# Mutating a nanobody against a Caldivirga RidA family protein

The target is a RidA family protein from Caldivirga.

Target sequence: MMIVTAQRFIPMRVNVGPVSMGAGLNLDEFLRRVNNAVAEISRELESKGNVKAMGFTMVQVTVSNIDGLLIVGWAQVE

Starting nanobody, numbered sequentially along the chain: QVQLVESGGGSVQAGGSLRLSCAASGNTLSRYILGWFRQAPGKEREGVAALFWGGRIAYYADSVKGRFTVSLDNAKNTVYLQMNSLKPEDTALYYCAAGLLGLSNGRKSSGLFKYWGQGTQVTVSA

Predicted structure:
Amino acid sequence: MMIVTAQRFIPMRVNVGPVSMGAGLNLDEFLRRVNNAVAEISRELESKGNVKAMGFTMVQVTVSNIDGLLIVGWAQVE
Amino acid sequence: QVQLVESGGGSVQAGGSLRLSCAASGNTLSRYILGWFRQAPGKEREGVAALFWGGRIAYYADSVKGRFTVSLDNAKNTVYLQMNSLKPEDTALYYCAAGLLGLSNGRKSSGLFKYWGQGTQVTVSA
């Protein structure tokens, strides 16, 4: 058995110098992207083997000048 | 199974504040995506705020950013919506909702949420 991972990043805010602005996602779009990201991660993990267990975690991070939600999935596969 | 009950609605003048509460029973809220939604007469229900990761990550509709704050009190199993600088446009029936990730196949954000409260009315007069 082995542990595999997959992840997706969803932008929330863009920082340009001292100015911070939204990433163009209203709440509906943001939530749809979160749900889609979870589904995409699940499919990617399942493509790596027979999934015995799966879990998710989320963290707010900054990548370059973009603040966003990092969704990380893990699975135990055989 | 989660049962959600909203409270704290009422009438207020523009510029005022209200704090909505959503008490849960049946399961702990920290495991869910939590949301506040609202519906004004003649309009579709719209998302106001969402809260993830046991209350640590929040996302807001542009129309309420900087004025509304969503939070979770794990000890009381209650989610709150603090509404400041209220405008007449905020008049609506407000719903609390809870859902789990990865299970929805709906196209609207409300499709992510499995459990809904009955709603609490907020009325903001000019």
């Amino acid at each position: 058995m082995m542990i595999v991972t997959a992840q997706r990043f969803i932008p929330m805010r863009v920082n340009v110098g001292p100015v911070s602005m939204g990433a163009g996602l209203n709440l509906d779009e943001f939530l749809r992207r979160v749900n889609n990201a979870v589904a995409e991660i699940s499919r990617e993990l399942e493509s790596k083997g027979n999934v015995k267990a799966m879990g998710f975690t989320m963290v707010q991070v900054t990548v370059s000048n973009i603040d966003g939600l990092l969704i990380v999935g893990w699975a135990q596969v055989e | 199974q989660v049962q959600l009950v909203e409270s704290g609605g009422g009438s207020v003048q523009a510029g005022g504040s209200l704090r909505l509460s959503c008490a849960a029973s049946g399961n702990t809220l920290s495991r869910y995506i939590l949301g506040w939604f609202r519906q004004a007469p003649g309009k579709e229900r719209e998302g106001v705020a969402a809260l993830f990761w046991g209350g640590r990550i929040a996302y807001y509709a542009d129309s309420v950013k900087g004025r509304f704050t969503v939070s979770l009190d794990n000890a009381k199993n209650t989610v709150y919506l603090q509404m400041n600088s209220l405008k007449p446009e905020d008049t609506a029936l407000y719903y609390c909702a809870a859902g789990l990730l990865g299970l929805s196949n709906g196209r609207k954000s409300s499709g992510l949420f499995k459990y809904w409260g009955q709603g609490t009315q907020v009325t903001v007069s000019a």

Nothing here is measured at the bench: all structures and effects on binding are a model's predictions.

## Y59R/L112I

In the binder's CDR2, Tyr59 lies against target Met12, Leu27 and Phe30 and hydrogen bonds to the Leu25 backbone. In CDR3, Leu112 meets target Leu31 and Asn35.

The pair is predicted to be tolerated, with no real gain, so the starting design remains the running best. The nanobody docks differently: Arg59 touches Leu27 and hydrogen bonds to the backbones of Met12 and Leu25, while Ile112 meets Met58. The polar bonds may offset the lost ring, though the changed pose clouds the comparison.

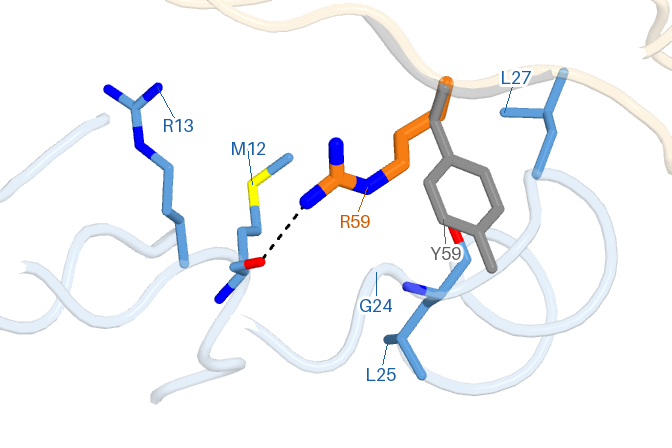
Y59R near target Met12, Leu25 and Leu27, with the old binder laid onto the new pose (old side chain gray, new one orange, target residues blue). In every panel, a dashed line is a polar contact in that particular model; the text counts only contacts that most of the models share.

## I57N/F113R

Binder Ile57, in CDR2, rests on the target's strand residues Val59 and Leu69. Phe113, in CDR3, rests on the target's helical Leu31.

Predicted affinity falls sharply, and the mutant is dropped. No reliable pose emerges. Both mutations put polar groups where hydrophobic surfaces met, a plausible cause, but their effects cannot be separated.

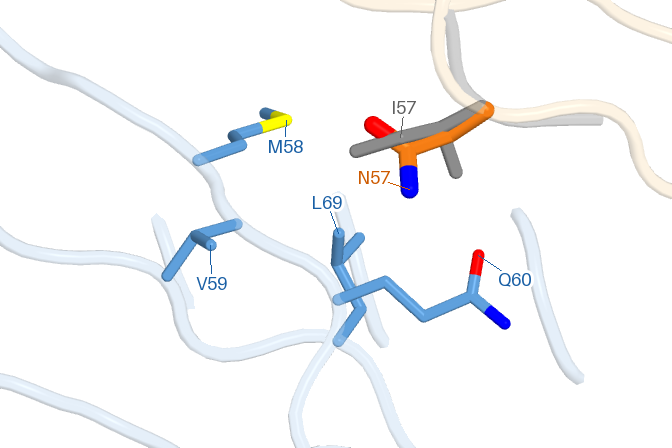
I57N near target Met58, Val59, Gln60 and Leu69, with the mutant laid onto the earlier design's pose.

## I57R/L112V

This mutant changes binder Ile57, which covers target Val59 and Leu69, and Leu112, which touches target Leu31 and Asn35.

It comes out behind the running best in the prediction and is set aside. Its placement is too uncertain to assign contacts. Arginine may suit the nonpolar strand patch poorly, and valine may be too short to reach the helix.

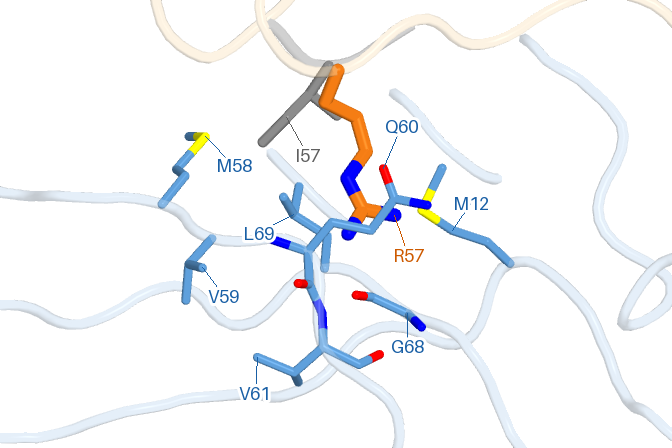
I57R near target Met12, Val59, Gln60 and Leu69, with the mutant laid onto the earlier design's pose.

## G111D

Binder Gly111, in CDR3, has no persistent contact with the target.

Aspartate here is predicted to be advantageous, and the mutant becomes the running best. Asp111 also stays off the target, but other binder residues adjust. Phe52 reaches target Leu69, Trp53 gains packing and a backbone hydrogen bond with target Met58, and Leu101 lets go of Met58. Replacing a flexible glycine may restrain the loop, although the contacts offer no direct explanation.

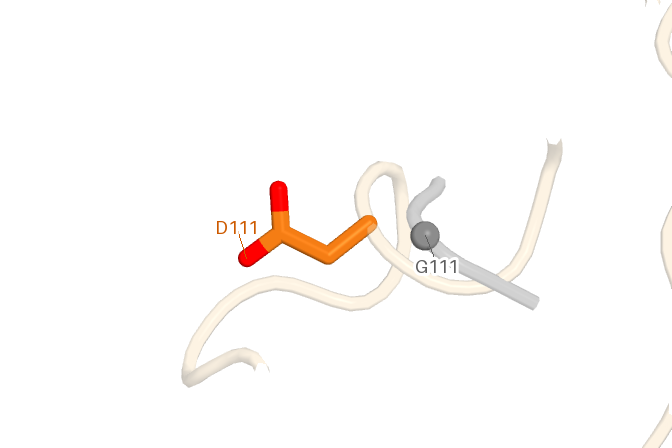
G111D, with no target residue close enough to draw.

## G106V/S109A

Both positions are in the binder's CDR3. Gly106 only grazes target Arg32, while Ser109 hydrogen bonds to target Asp28 and sits against Asp28 and Leu31.

The calculation favors the pair, which joins G111D in the running best. Val106 now leans on Arg32, whose long aliphatic stem can support a nonpolar neighbor. Ala109 keeps the serine's packing and bonds to Asp28 through its backbone, so the hydroxyl appears dispensable. The backbone hydrogen bond to target Asn35 passes from binder Ser104 to Leu103. Neither mutation can be credited alone.

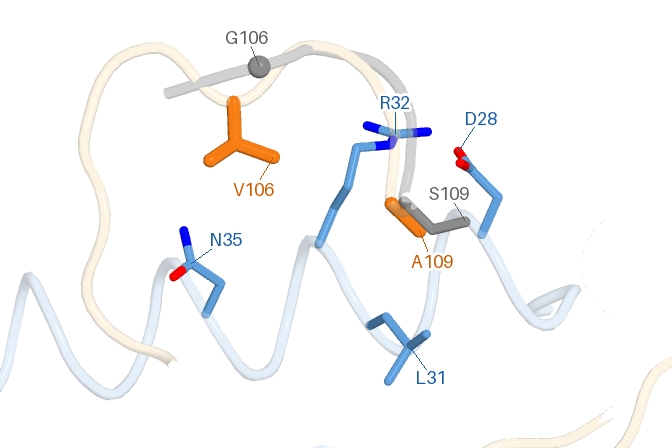
S109A and G106V near target Asp28, Leu31, Arg32 and Asn35.

## L100H

Binder Leu100, in CDR3, makes only glancing contact with target Asn35.

Predicted affinity is essentially unchanged, and the running best keeps leucine. His100 is just as peripheral, which probably explains why the extra polarity matters so little.

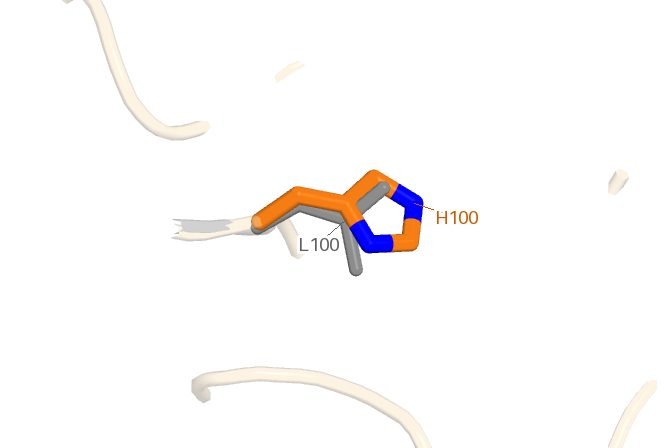
L100H, with no target residue near enough to be shown.

## W53P

In the running best, CDR2 residue Trp53 spreads over target Phe56, Thr57 and Met58 and hydrogen bonds to the Met58 backbone.

Proline is predicted to stabilize the complex and is carried forward. Of those contacts, Pro53 retains only the packing against Met58. Binder Phe52 trades target Leu69 for Leu31, Ile57 gains contact with target Val59, and Leu101 returns to Met58. A compact, rigid residue may let its neighbors seat better, outweighing the loss of the indole.

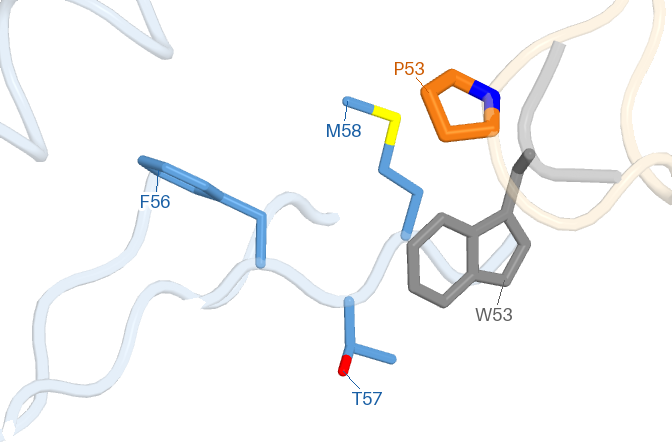
W53P beside target Phe56, Thr57 and Met58.

## L100H on the Pro53 background

Binder Leu100 still just brushes target Asn35 when histidine is tried again.

The mutation is predicted to be neutral and is not kept. His100 also skims Asn35, suggesting that the adjustments around Pro53 leave this position marginal.

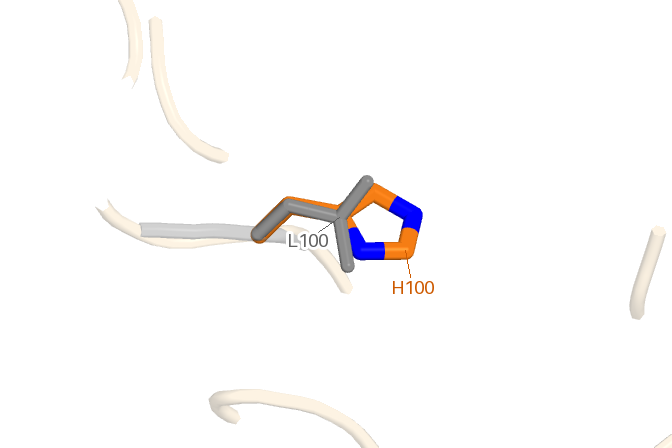
L100H, with no target residue within drawing range.

## A50V/Y59W

In the binder's CDR2, Ala50 touches target Leu31. Tyr59 covers target Met12, Leu27 and Phe30 and bonds to the Leu25 backbone.

The pair is predicted to be severely damaging and is discarded. Val50 reaches both Leu27 and Leu31, but Trp59 holds only Leu27 and loses the hydrogen bond. Elsewhere in the binder, Ile33 gains Leu31, Arg107 gains a backbone bond to Arg32, Ala109 shifts its packing from Asp28 to Leu27, and Leu101 leaves Met58. The added bulk may unseat the nanobody from the helix.

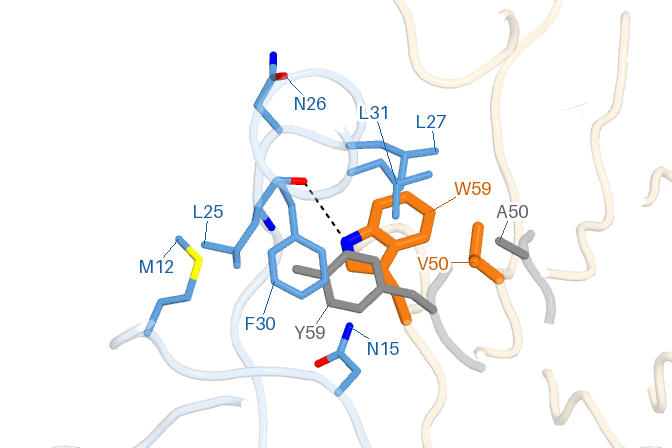
Y59W and A50V near target Met12, Leu25, Leu27, Phe30 and Leu31.

## L101R/L112K

Two CDR3 leucines change. Binder Leu101 nestles among target Val34, Asn35, Val38 and Met58, and Leu112 lies on target Leu31 and Asn35.

This mutant comes out far behind in the prediction and is not adopted. The model finds no convincing pose. Burying positive charges on a largely hydrophobic surface near target Arg32 is probably costly, though either mutation could dominate.

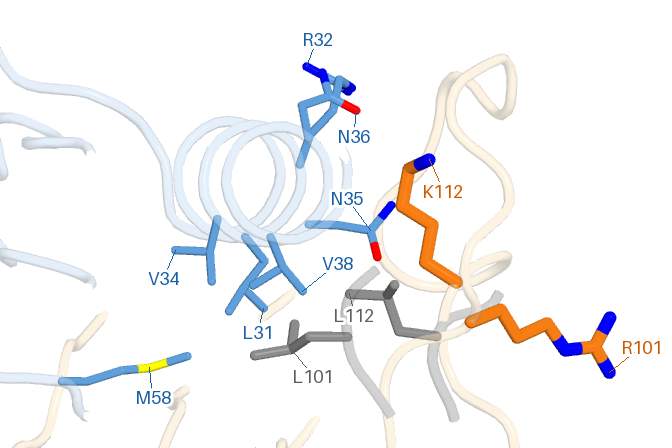
L112K and L101R near target Leu31, Arg32, Val34, Asn35, Val38 and Met58.

## T28P

Binder Thr28, in CDR1, makes no lasting contact with the target.

Proline is predicted to be tolerated without benefit, so the running best stands. Pro28 likewise stays clear of the interface, where any stiffening of the loop seems to go unnoticed.

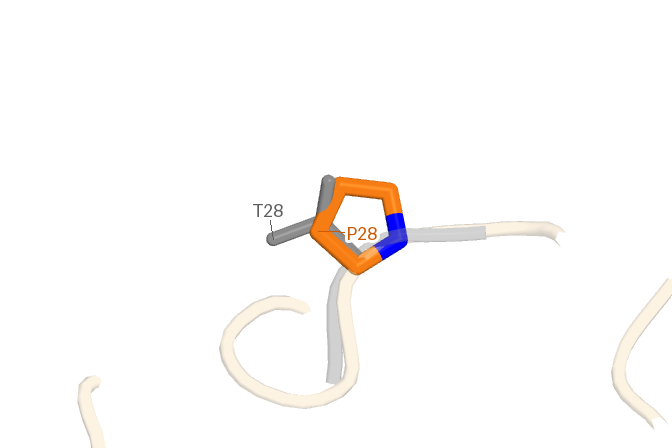
T28P, with no target residue close enough to appear.

## G102T/R107T

In the binder's CDR3, Gly102 hydrogen bonds through its backbone to target Asn35, and Arg107 lightly brushes target Arg32.

The calculation disfavors the pair, and it is left behind. Thr102 keeps the backbone bond and adds a side-chain bond to Asn35, while Thr107 remains marginal. The loop rearranges: binder Leu101 loses target Val38, Leu103 meets Phe56 and hands its Asn35 bond to Ser104, and Asn105 touches Asn36. A side chain at 102 may disturb the loop's fit more than the extra bond repays, though R107T could contribute.

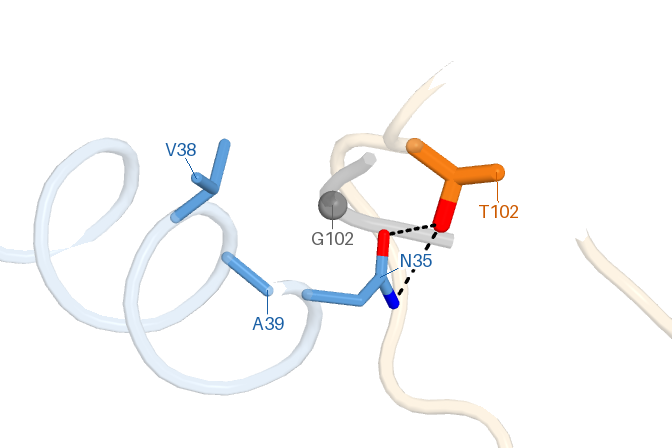
G102T beside target Asn35, Val38 and Ala39.

## G102W

Binder Gly102, whose backbone bonds to target Asn35, now changes alone.

Tryptophan is predicted to destabilize the complex greatly, so glycine stays. Trp102 preserves the bond and adds contact with target Val38 and Phe56, so lost contacts do not explain the result. Together with the threonine mutant, it suggests that the loop needs glycine's small size or backbone freedom here.

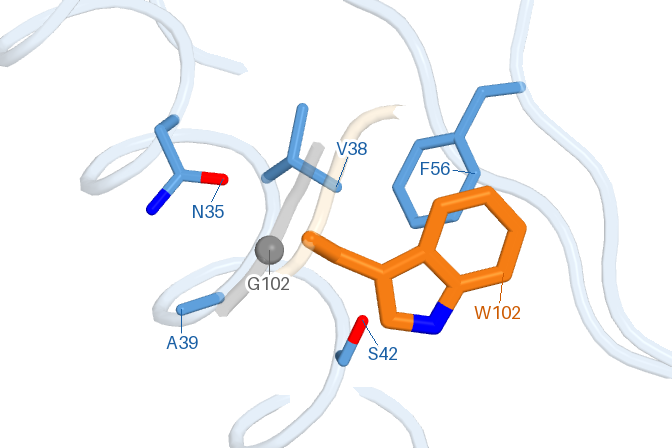
G102W near target Asn35, Val38, Ala39 and Phe56.

## L100F/K108T

Both residues lie at the fringe of the binder's CDR3 contact, Leu100 grazing target Asn35 and Lys108 grazing target Asp28 and Arg32.

The prediction puts this mutant level with the running best, which is retained. Phe100 and Thr108 make the same faint contacts. Lysine's charge apparently earns little from the nearby Asp28, perhaps because Arg32 is also close.

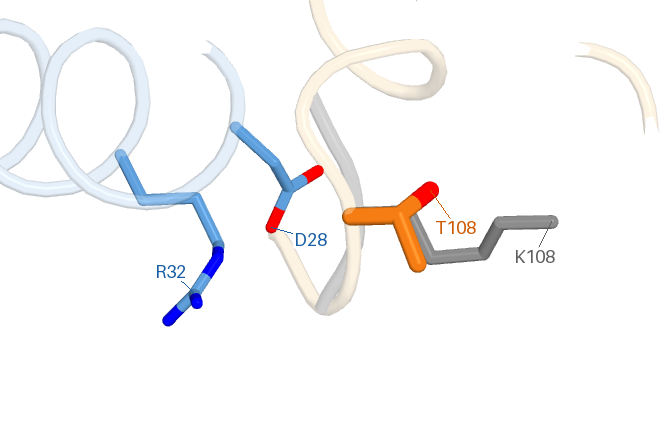
K108T near target Asp28 and Arg32.

## F113W

Binder Phe113 sets its ring against target Leu31.

With tryptophan, predicted affinity drops steeply, and the mutation is not kept. Trp113 touches Leu27 and Leu31 and hydrogen bonds to Asp28, but the whole pose shifts. Binder Ile33 gains Leu31, and Phe37 and Tyr59 make new contacts with Leu27. Meanwhile Ala50 loses Leu31, Tyr59 loses Met12 and Leu101 loses Val38. The larger ring seems to act as a wedge, improving its own contacts at its neighbors' expense.

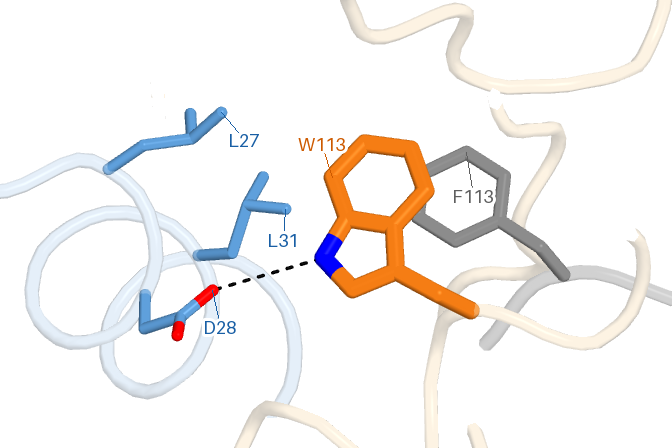
F113W beside target Leu27, Asp28 and Leu31.

## A50Y/A109D

Binder Ala50 and Ala109 both touch target Leu31. Ala109 also sits against target Asp28 and bonds to it through the backbone.

The calculation strongly disfavors this mutant, leaving the running best in place. Tyr50 contacts Leu27 and Leu31. Asp109 keeps Leu31 but loses the hydrogen bond and brings its negative charge close to Asp28. Repulsion is a likely cause, and crowding at position 50 may add to it.

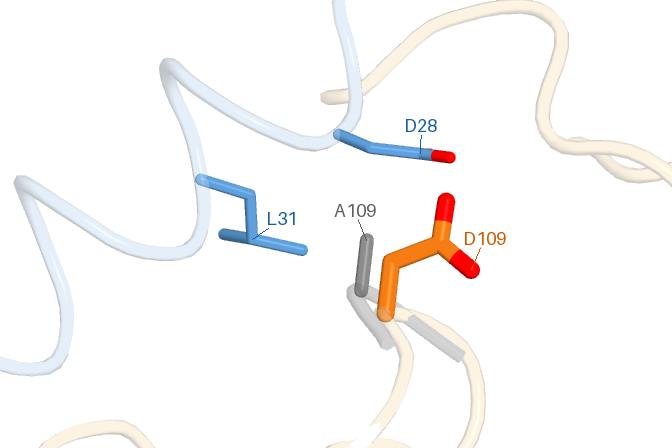
A109D next to target Asp28 and Leu31.

## Y59S/V106A

Binder Tyr59 spans target Met12, Leu27 and Phe30 and bonds to the Leu25 backbone, while Val106 leans on target Arg32.

Shrinking both is predicted to be highly damaging, and the mutant is dropped. Ser59 retains only Phe30, and Ala106 leaves Arg32 and scarcely reaches Asn35. Binder Phe52 picks up target Leu69, evidently too little to compensate. The short side chains probably leave gaps at both sites.

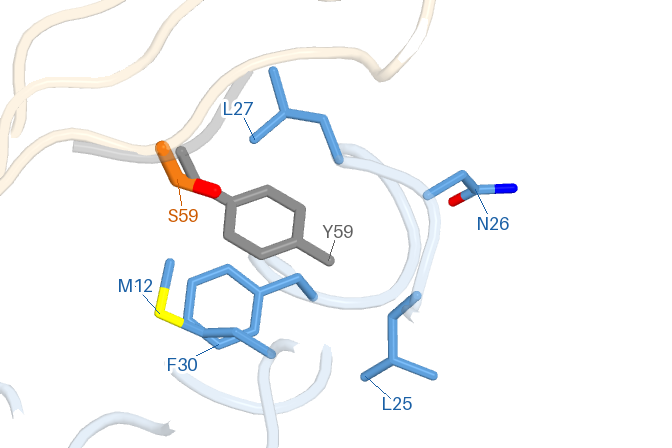
Y59S near target Met12, Leu25, Leu27 and Phe30.

## I33L/I57V/L100H/S104P

Binder Ile33, in CDR1, only skims target Leu31, and Ile57 lies across target Met58, Val59, Gln60 and Leu69. In CDR3, Leu100 grazes target Asn35 and Ser104 has no stable contact.

Predicted affinity rises, and all four mutations enter the running best. Leu33 now settles against Leu31. Val57 exchanges Met58 for Met12 while keeping its other strand contacts. His100 remains peripheral, and Pro104 stays off the target. Better hydrophobic fit and a stiffer CDR3 are both plausible reasons. L100H made no difference alone on earlier backgrounds, which points toward the other three without singling one out.

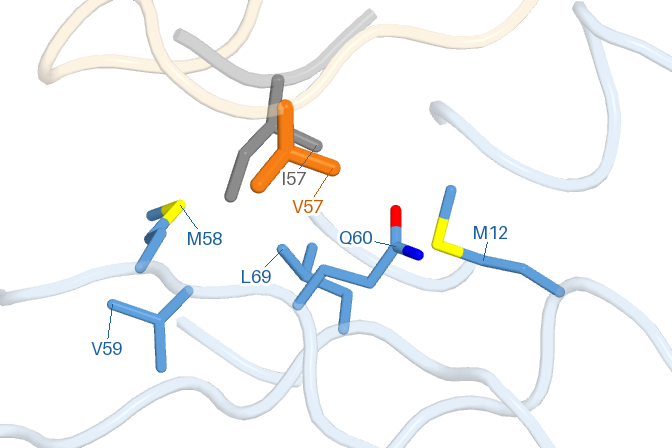
I57V among target Met12, Met58, Val59, Gln60 and Leu69.

## Y59W

Binder Tyr59, still contacting target Met12, Leu27, Phe30 and the Leu25 backbone, is replaced by tryptophan with no accompanying mutation.

The mutant falls far behind in the prediction, so tyrosine stays. Trp59 touches Asn26, Leu27 and Phe30 but loses Met12 and the Leu25 bond. Binder Ala50 leaves Leu31 and Val106 leaves Arg32, while Ala109 gains Leu27 and Arg107 bonds to Arg32 through its backbone. Binder Lys65 also approaches the like-charged target Arg13. The Leu25 bond may be important: the tolerated arginine mutant keeps it, whereas the serine and both tryptophan mutants lack it.

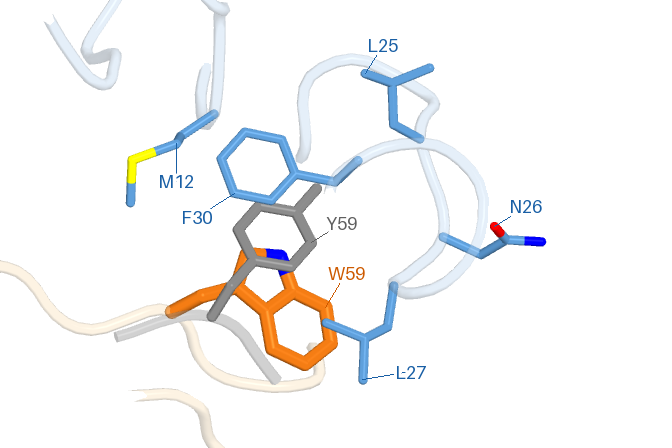
Y59W near target Met12, Leu25, Asn26, Leu27 and Phe30.

## The overall best design

The best design carries I33L/W53P/I57V/L100H/S104P/G106V/S109A/G111D. It comes out far ahead of the starting nanobody in the prediction, and its interface is modelled with confidence.

Sequence: QVQLVESGGGSVQAGGSLRLSCAASGNTLSRYLLGWFRQAPGKEREGVAALFPGGRVAYYADSVKGRFTVSLDNAKNTVYLQMNSLKPEDTALYYCAAGHLGLPNVRKASDLFKYWGQGTQVTVSA

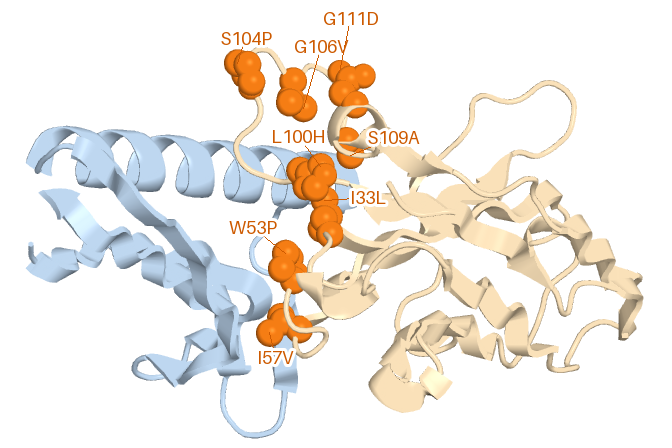
The whole final complex, with the target pale blue, the binder pale orange and the side chains that differ from the start as orange spheres.

## What this target wants from a binder

The predictions favor a close hydrophobic fit around target Leu31, supplied by binder Leu33, Ala50, Phe52, Ala109, Leu112 and Phe113. Phe52 and Leu101 bridge the target's helical face and Met58 on the strand, while compact Pro53 and Val57 cover the strand surface. At binder position 59, tyrosine combines packing on target Met12, Leu27 and Phe30 with a hydrogen bond to the Leu25 backbone.

Along CDR3, the favored polar contacts come from the backbone, with Gly102 and Leu103 bonding to target Asn35 and Ala109 to target Asp28. These go with glycine at 102, a small uncharged residue at 109 and valine at 106 against target Arg32. Binder positions 28, 100 and 108 appear permissive, and positions off the interface, such as 111, can still matter.

The calculations disfavor tryptophan at binder positions 59, 102 and 113, even where it adds contacts. On the less direct evidence of paired mutations, they also argue against enlarging Ala50, shrinking Tyr59, placing an acid beside target Asp28, and putting polar or charged side chains at 57, 101, 112 or 113.